# Designing a minibinder for a NifB/NifX family protein

Some protein surfaces ask a binder to be oily and polar within a few ångströms. This site, on a NifB/NifX family molybdenum-iron cluster-binding protein from an unclassified Butyrivibrio, was one of them. Hydrophobic side chains from a sheet and a neighboring helix formed a patch, with lysines and arginines around its rim. The problem was to cover the patch without stranding those charges away from water.

Target sequence: MSYLIAVATSDGEIIDTHFGHADSFLILEVDEDGNYEEIEERDVRSACGGGEDCVRCSGSIMNDVAENLKDVDFVLCARSGPHAEEVLRRYGIAILDVIMPIDKAVPKIHKFRERYRTNVLI

Starting binder: HDNFTMKEKIAIVMIFFAHFPGGEELMVELLKEYLQLPDDATEKDIDDNLNRFFNRYRDRFLAGYEQWKRENQ

Predicted starting complex, target first:
């Protein structure tokens, strides 16, 4: 019943980093009660090269990052792009571009999962 | 029936998210909206968000629901 969230963060507190510029992701494990802990930091190669222009993103590095994160249900980052969203969708990973504190985002994600669980009786 | 309870709307969107093409993308859209609600959002605010979302994609949700009912009789 636990699940994993990967966070692109520079300080471990705020979701503040662009997906393609991240060279590591903080991995959180969330239990069935919505409590979470940081279990590791995964190193990746940055998929988008220098500058603010994400036009020069490496598709092969993007795929490698997605493969590294394939056990994760959610990726939280400050910004993504349609390419990153498409790649991660193929791995079943929901990417969420939002700038907010991690300790606010994770409880909301948990409550959302509780509210919208499968096994509906109508 | 166009007058669904909140519980029924939740069920209908969940059926679509789980069983129909495009469901994951719509789930992500709803979740992003949910994350952006104010910290002091009430249950009414949460319900209002779902109502707006349900109405935005009403035809798709209801078509999926009717198909699901036929297949699960």
């Amino acid at each position: 019943m636990s699940y994993l969230i990967a966070v692109a963060t520079s300080d471990g507190e705020i979701i503040d980093t662009h997906f393609g510029h991240a060279d590591s992701f903080l991995i959180l494990e969330v239990d069935e009660d919505g409590n979470y802990e940081e279990i590791e930091e995964r190193d990746v190669r940055s998929a988008c090269g220098g500058g603010e222009d994400c036009v020069r993103c490496s598709g092969s590095i993007m795929n490698d990052v997605a493969e590294n994160l394939k056990d994760v249900d959610f990726v939280l980052c400050a910004r993504s792009g349609p390419h990153a969203e498409e790649v991660l969708r193929r791995y079943g990973i929901a990417i969420l571009d939002v700038i907010m504190p991690i300790d606010k985002a994770v409880p909301k994600i948990h409550k959302f999962r509780e509210r919208y669980r499968t096994n509906v009786l109508i | 029936h166009d007058n669904f309870t909140m519980k029924e709307k939740i069920a209908i969107v969940m059926i679509f998210f789980a069983h129909f093409p495009g469901g994951e993308e719509l789930m992500v859209e709803l979740l992003k909206e949910y994350l952006q609600l104010p910290d002091d959002a009430t249950e009414k605010d949460i319900d209002d968000n779902l109502n707006r979302f349900f109405n935005r994609y009403r035809d798709r949700f209801l078509a999926g629901y009717e198909q699901w009912k036929r297949e699960n009789q």

Every structure and outcome here came from computational prediction, and nothing was measured at the bench.

The binder was a 73-residue, three-helix protein with its second helix lying across the patch. In each round, a script introduced mutations into the best design so far. Residues numbered up to 73 below are the binder's, and all higher numbers are the target's.

## The central helix and its neighbors

Round 1 tried Glu25→His/Leu31→Phe/Asp39→Glu/Ile46→Asn, which was predicted to make binding much weaker. Phe31 met the same hydrophobic target residues as the leucine had: Phe74, Leu96, Ile109 and Phe112. At the rim, His25 traded a salt bridge with Arg89 for a hydrogen bond to Glu85, and Glu39 still paired with Lys104 but no longer with Lys108. Asn46 replaced a nonpolar contact with Arg115 by a backbone hydrogen bond. The lost charge pairs may have mattered, though no single mutation could be blamed.

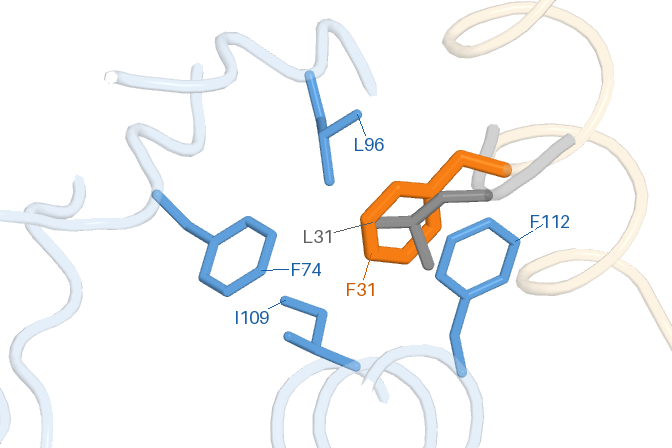
Leu31→Phe beside Phe74, Leu96, Ile109 and Phe112, with the old side chain in gray, the new one in orange and the target's residues in blue. Only one of the repeated predictions is pictured each time, with dashes for its possible hydrogen bonds; the text counts only contacts that most of the models share.

In round 2, carrying Ile10→Gln/Leu30→Met/Tyr34→Gly/Tyr65→Met, the binder formed a far weaker modelled interaction than the starting design. Tyr34 had lain against the target's Lys108, Lys111 and Phe112, whereas glycine only grazed Lys108. Met30 lost the leucine's hold on Phe112 and Tyr116, Gln10 lost Arg115, and Met65 let go of Ile122. Much of the cover over the target's helix was gone, and glycine probably loosened the binder's own helix too.

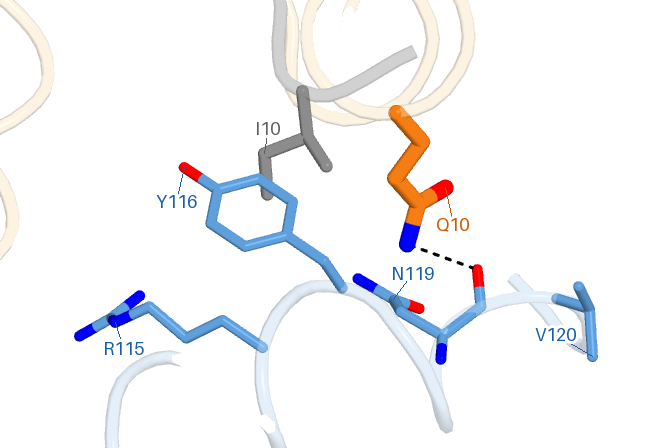
Ile10→Gln near the target's Arg115, Tyr116, Asn119 and Val120, with the old binder laid onto the new pose.

## Between the lysines and Phe112

Round 3 assessed Met27→Trp/Tyr34→Arg, and the binder was predicted to perform much like the starting design. Trp27 kept the methionine's contact with the target's Phe112 and extended to Phe74. Arg34 still rested against Lys108 and Phe112, but brought a positive charge close to Lys111. Extra hydrophobic contact may have offset the repulsion, or both mutations may have been nearly neutral.

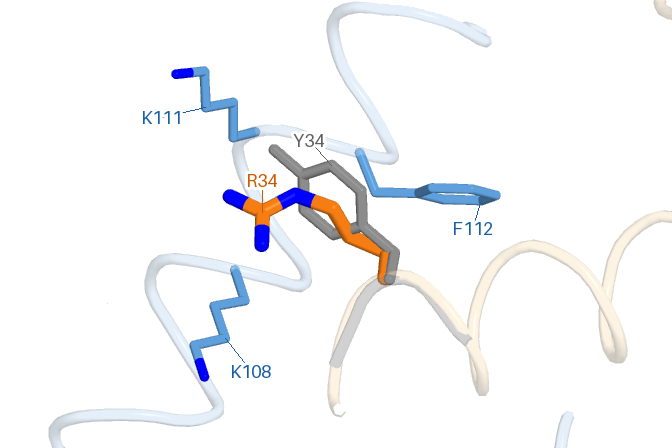
Tyr34→Arg beside the target's Lys108, Lys111 and Phe112.

With Tyr34→Phe alone in round 4, predicted recognition of the target improved, and this became the best design so far. The ring touched Lys108, Lys111 and Phe112 both before and after, so the contacts did not explain the gain. Plausibly, a plain ring suited Phe112 and the carbon stems of the lysines, while the hydroxyl had cost something to pull out of water.

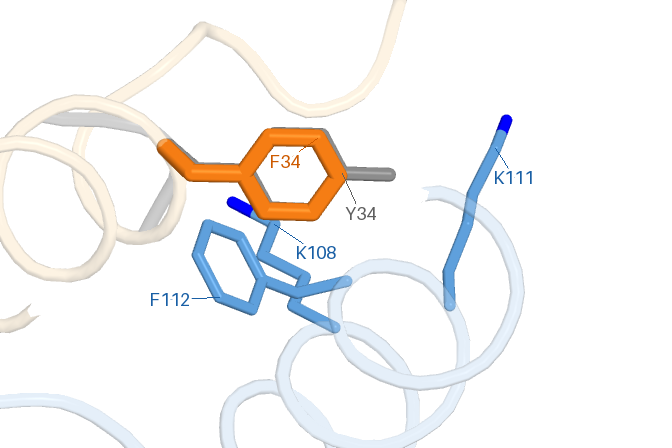
Tyr34→Phe beside the target's Lys108, Lys111 and Phe112.

## Along helix 2 and into the loop

Round 5 included Leu35→Phe/Ile46→Val, and the binder was expected to underperform the best design so far. Near the end of helix 2, Leu35 had nestled among the target's Leu96, Val98, Ala105 and Lys108. Phenylalanine added Met100 and Ile109, while Val46 stayed against Arg115. Elsewhere, however, the Lys32–Asp97 and Glu43–Lys111 salt bridges disappeared, and Phe34 left Lys108. The larger ring may have won its contacts by nudging its neighbors out of place.

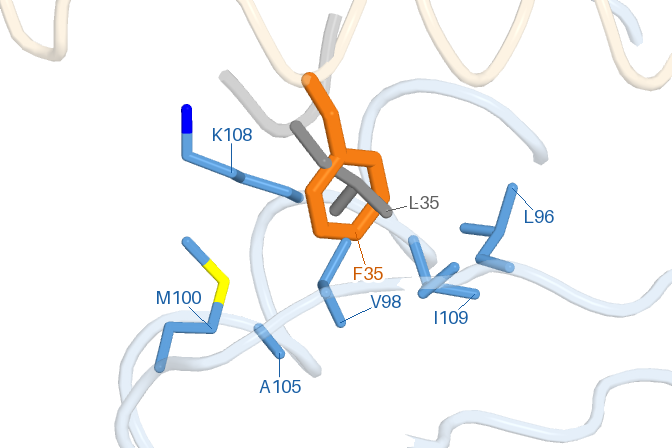
Leu35→Phe among the target's Leu96, Val98, Met100, Ala105, Lys108 and Ile109.

Round 6 brought Ile10→Trp/Glu25→Asp/Leu31→Arg/Leu37→Ala, and predicted binding became far weaker. The binder could not be placed reliably on the target, so there were no new contacts to interpret. Arg31 was the natural suspect, because it put a charge where leucine had been surrounded by Phe74, Leu96, Ile109 and Phe112, but the other mutations could have contributed.

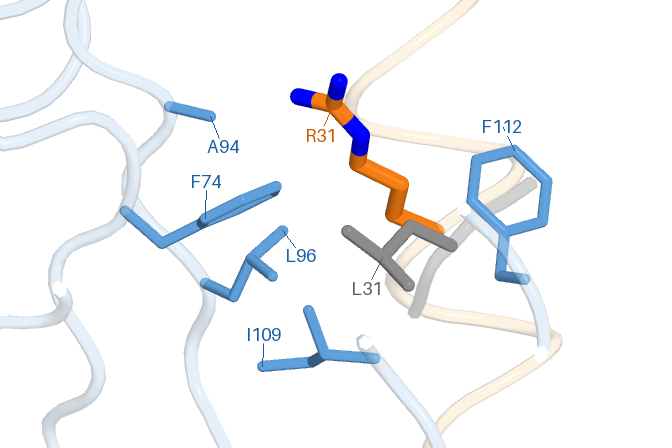
Leu31→Arg with the target's Phe74, Ala94, Leu96, Ile109 and Phe112.

Carrying Lys7→Arg/Leu35→Tyr/Glu43→Asp/Ile46→Asp in round 7, the binder formed a much weaker computed interaction than the best design so far. Tyr35 reached Met100 and Ile109 and hydrogen-bonded to the backbone of Ala105. Yet, as with phenylalanine there, the Lys32–Asp97 and Phe34–Lys108 contacts were lost. On helix 3, Glu43 had paired with Lys111 and Arg115, and the shorter aspartate held neither, although Asp46 picked up Lys111. Arg7 made no lasting contact. Crowding at 35 and lost reach at 43 were both plausible costs.

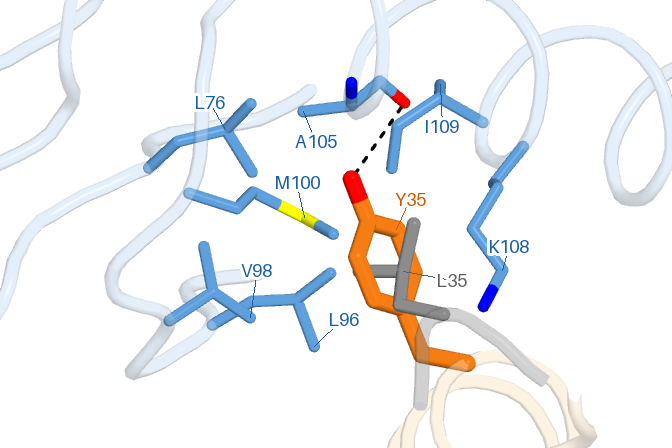
Leu35→Tyr near the target's Leu96, Val98, Met100, Ala105, Lys108 and Ile109.

Round 8 assessed Glu8→Gln/Glu25→Gln/Met27→Asn/Asp39→Ser, and the binder fell behind the best design so far in the prediction. Position 8 stayed clear of the target. Gln25 gave up the salt bridge to Arg89, Ser39 in the loop gave up those to Lys104 and Lys108, and Asn27 only brushed Phe112. Neutral side chains probably served the positive rim less well than acids, though the thinner hydrophobic contact at 27 could also have mattered.

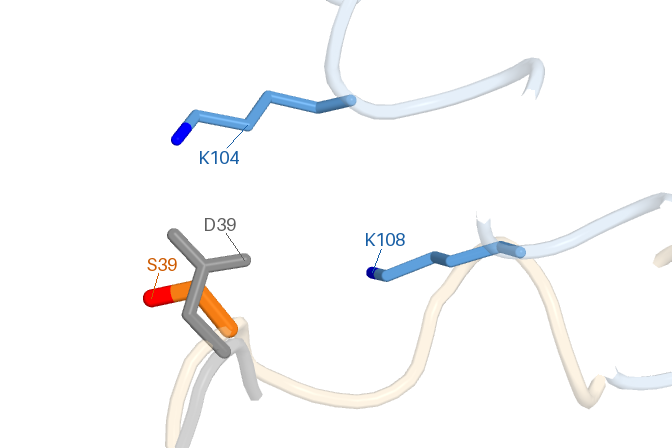
Asp39→Ser beside the target's Lys104 and Lys108.

## From Arg89 across to Tyr116

With Glu24→Gln/Met27→Phe/Lys32→Gln/Ile46→Tyr in round 9, modelled recognition improved, and all four mutations were carried forward. Phe27 touched the target's Phe74 as well as Phe112, joining the two aromatic rings. Gln32 exchanged a salt bridge with Asp97 for a hydrogen bond to that residue's backbone. Tyr46 spread across Lys111 in addition to Arg115, and Gln24 settled against Arg89, which the glutamate had scarcely reached. Phe34 also gained Tyr116. Any of these could have helped, and the round did not separate them.

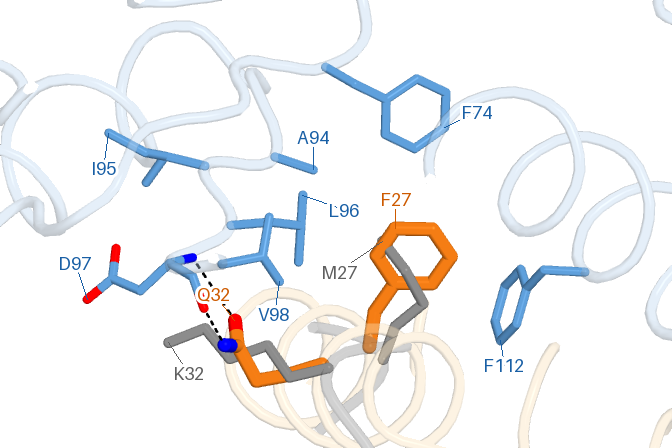
Lys32→Gln and Met27→Phe with the target's Phe74, Ala94, Leu96, Asp97 and Phe112.

Round 10 included Gln24→Asn/Phe34→Tyr, and the binder was predicted to fall far short of the new best design so far. Asn24 remained against Arg89, and Tyr34 kept the phenylalanine's partners while adding Lys108. Tyr46, though unchanged, lost both Lys111 and Arg115. The restored hydroxyl may have disturbed that neighboring ring. This agreed with the preference seen in round 4, but the asparagine might have shared the blame.

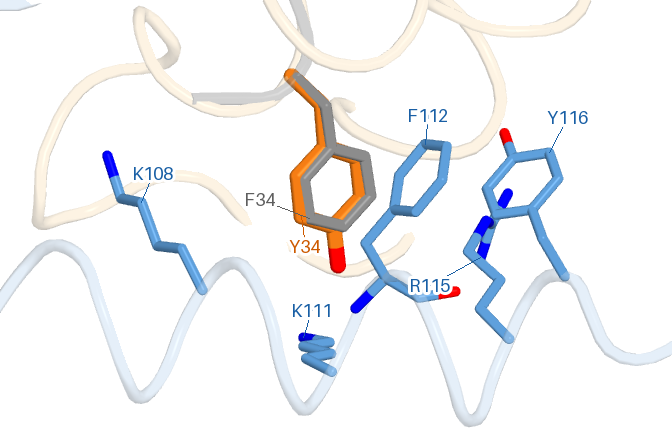
Phe34→Tyr among the target's Lys108, Lys111, Phe112, Arg115 and Tyr116.

Round 11 tried Ile15→Phe/Gln24→Ala/Leu30→Met/Glu43→Ala, which made predicted binding weaker. Ala24 still touched Arg89, Met30 this time held both Phe112 and Tyr116, and Phe15 found a new partner in Leu121. The clearest loss was at Ala43, which had no charge to offer Lys111 and Arg115. As in round 7, this suggested that the glutamate was useful without proving it.

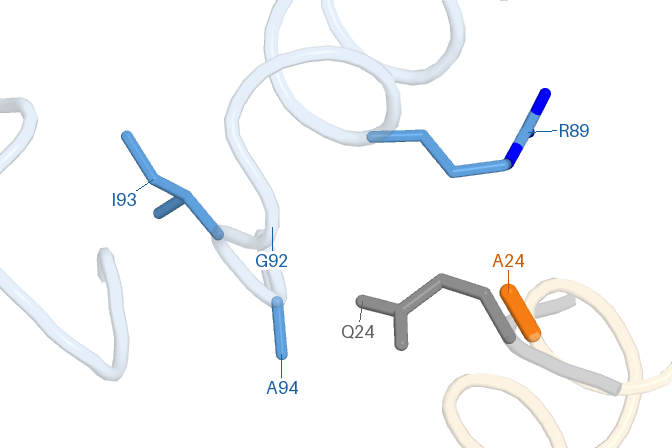
Gln24→Ala near the target's Arg89, Gly92, Ile93 and Ala94.

Carrying Met14→Phe/Glu25→Ala/Leu30→Asn/Leu31→Ile in round 12, the binder formed a far weaker predicted interaction than the best design so far. Ile31 kept the leucine's partners, but Ala25 lost Arg89 entirely. Asn30 replaced nonpolar contact with the target's Tyr116 by a hydrogen bond, and Phe14 shifted onto that ring from Thr118, as Phe34 and Leu50 came away from it. The lost salt bridge and the rearrangement around Tyr116 were both reasonable explanations.

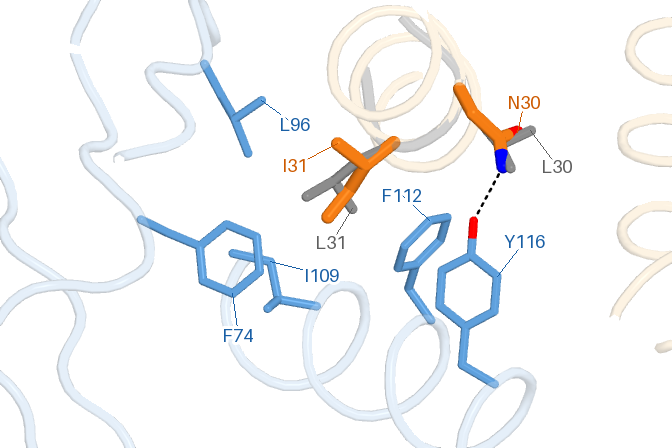
Leu31→Ile and Leu30→Asn with the target's Phe74, Leu96, Ile109, Phe112 and Tyr116.

Round 13 assessed His19→Glu/Leu30→His/Phe34→Ala/Tyr46→Gln, and the modelled binder underperformed the best design so far. Position 19 made no lasting contact either way, while His30 kept Phe112 and Tyr116 and hydrogen-bonded to the latter. Ala34 retained only Phe112, and Gln46 had just a backbone hydrogen bond to Arg115 where tyrosine had covered that residue and Lys111. The Glu43–Lys111 salt bridge also went. Removing both rings probably uncovered more than the hydrogen bonds could repay.

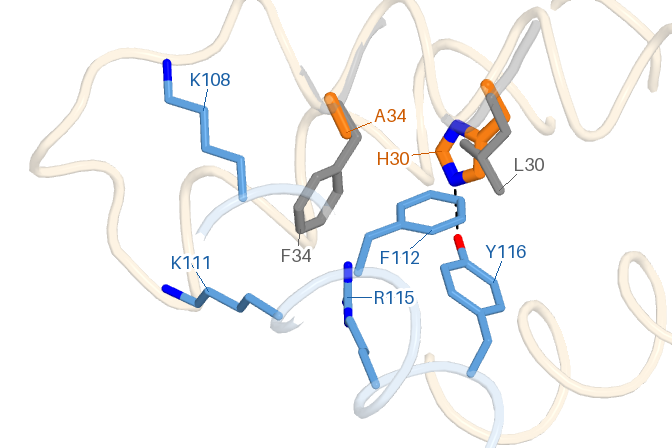
Phe34→Ala and Leu30→His with the target's Lys108, Lys111, Phe112, Arg115 and Tyr116.

## The edges of the interface

Under Asp2→Leu/Ala11→Arg in round 14, predicted recognition continued about as before, and the mutations were not kept. Position 2 lay away from the target. Ala11, on helix 1, had only skimmed Val120, and arginine found no stable partner. Both positions seemed peripheral enough to tolerate very different chemistry.

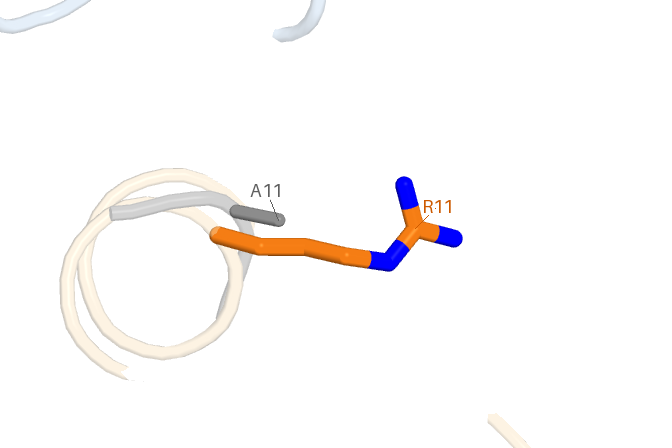
Ala11→Arg, with no target residue close enough to be drawn.

Round 15 included Ala18→Gly/Asp47→Leu, and the binder was expected to trail the best design so far by a wide margin. Asp47 had formed a salt bridge with the target's Arg115, which leucine hardly touched. Gly18 lost a faint contact with Leu121, and Phe34 slipped off Tyr116. The missing charge pair was the most direct explanation, although glycine may also have destabilized helix 1.

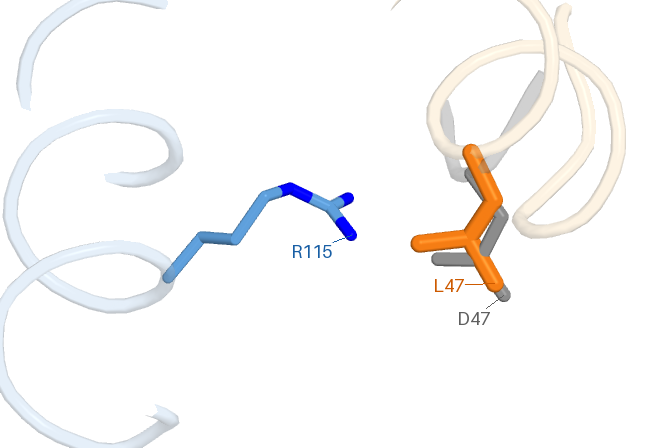
Asp47→Leu beside the target's Arg115.

Round 16 tried Met6→Gln/Gln24→Met, which was predicted to strengthen binding, and both mutations were kept. Position 6 made no lasting contact before or after. Met24 stayed against Arg89 and reached on to Gly92, while Met14 regained Tyr116 and Glu43 added a backbone hydrogen bond to Arg115. A long, flexible, nonpolar side chain plausibly suited the arginine's stem and the adjacent loop, though an indirect effect of Gln6 could not be excluded.

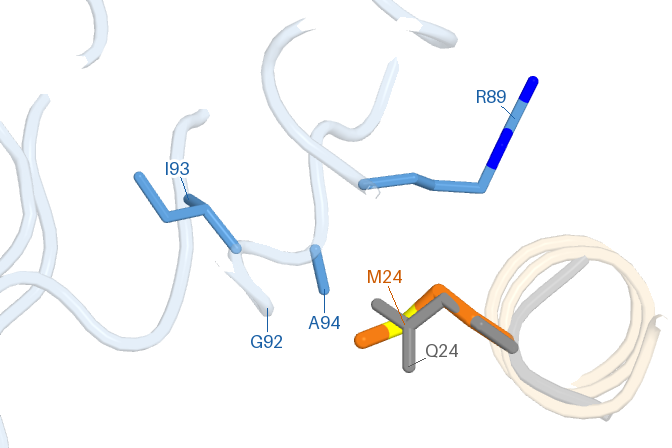
Gln24→Met near the target's Arg89, Gly92, Ile93 and Ala94.

## The whole interface

The design from round 16 was the best overall. It carried Met6→Gln/Glu24→Met/Met27→Phe/Lys32→Gln/Tyr34→Phe/Ile46→Tyr, had a confidently modelled interface, and was predicted to bind far better than the starting design.

Final binder: HDNFTQKEKIAIVMIFFAHFPGGMELFVELLQEFLQLPDDATEKDYDDNLNRFFNRYRDRFLAGYEQWKRENQ

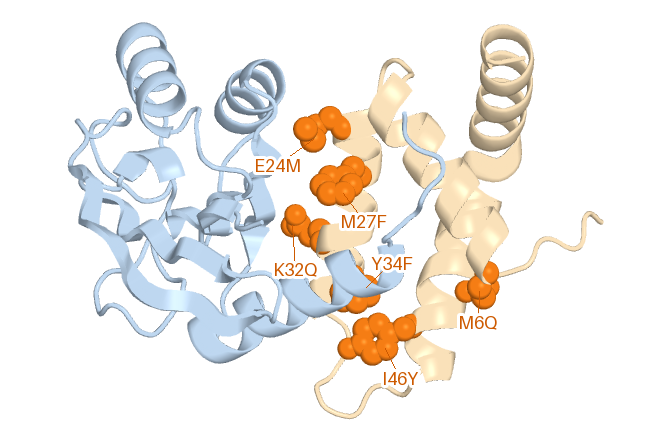
The final complex, with the target in pale blue, the binder in pale orange and the side chains that differ from the start as orange spheres.

The predictions favored a hydrophobic face on the binder's helix 2, with Phe27, Leu30, Leu31, Phe34 and Leu35 covering the target's Phe74, Leu96, Val98, Phe112 and Tyr116. Phenylalanine over tyrosine at 34 was the only preference tested in isolation; the rest were inferred from combined mutations.

At the rim, the favored designs kept acids facing the target's positive charges: Glu25 at Arg89, Asp39 at Lys104, Glu43 at Lys111 and Arg115, and Asp47 at Arg115. Met24 and Tyr46 lay along those long basic side chains, and Gln32 hydrogen-bonded to the backbone of Asp97.

The predictions argued against a charge at 31, aromatic rings at 35, small side chains at 34, polar replacements for Leu30, and removing the rim's acids or shortening Glu43. They favored a close nonpolar fit in the center that left the surrounding salt bridges intact.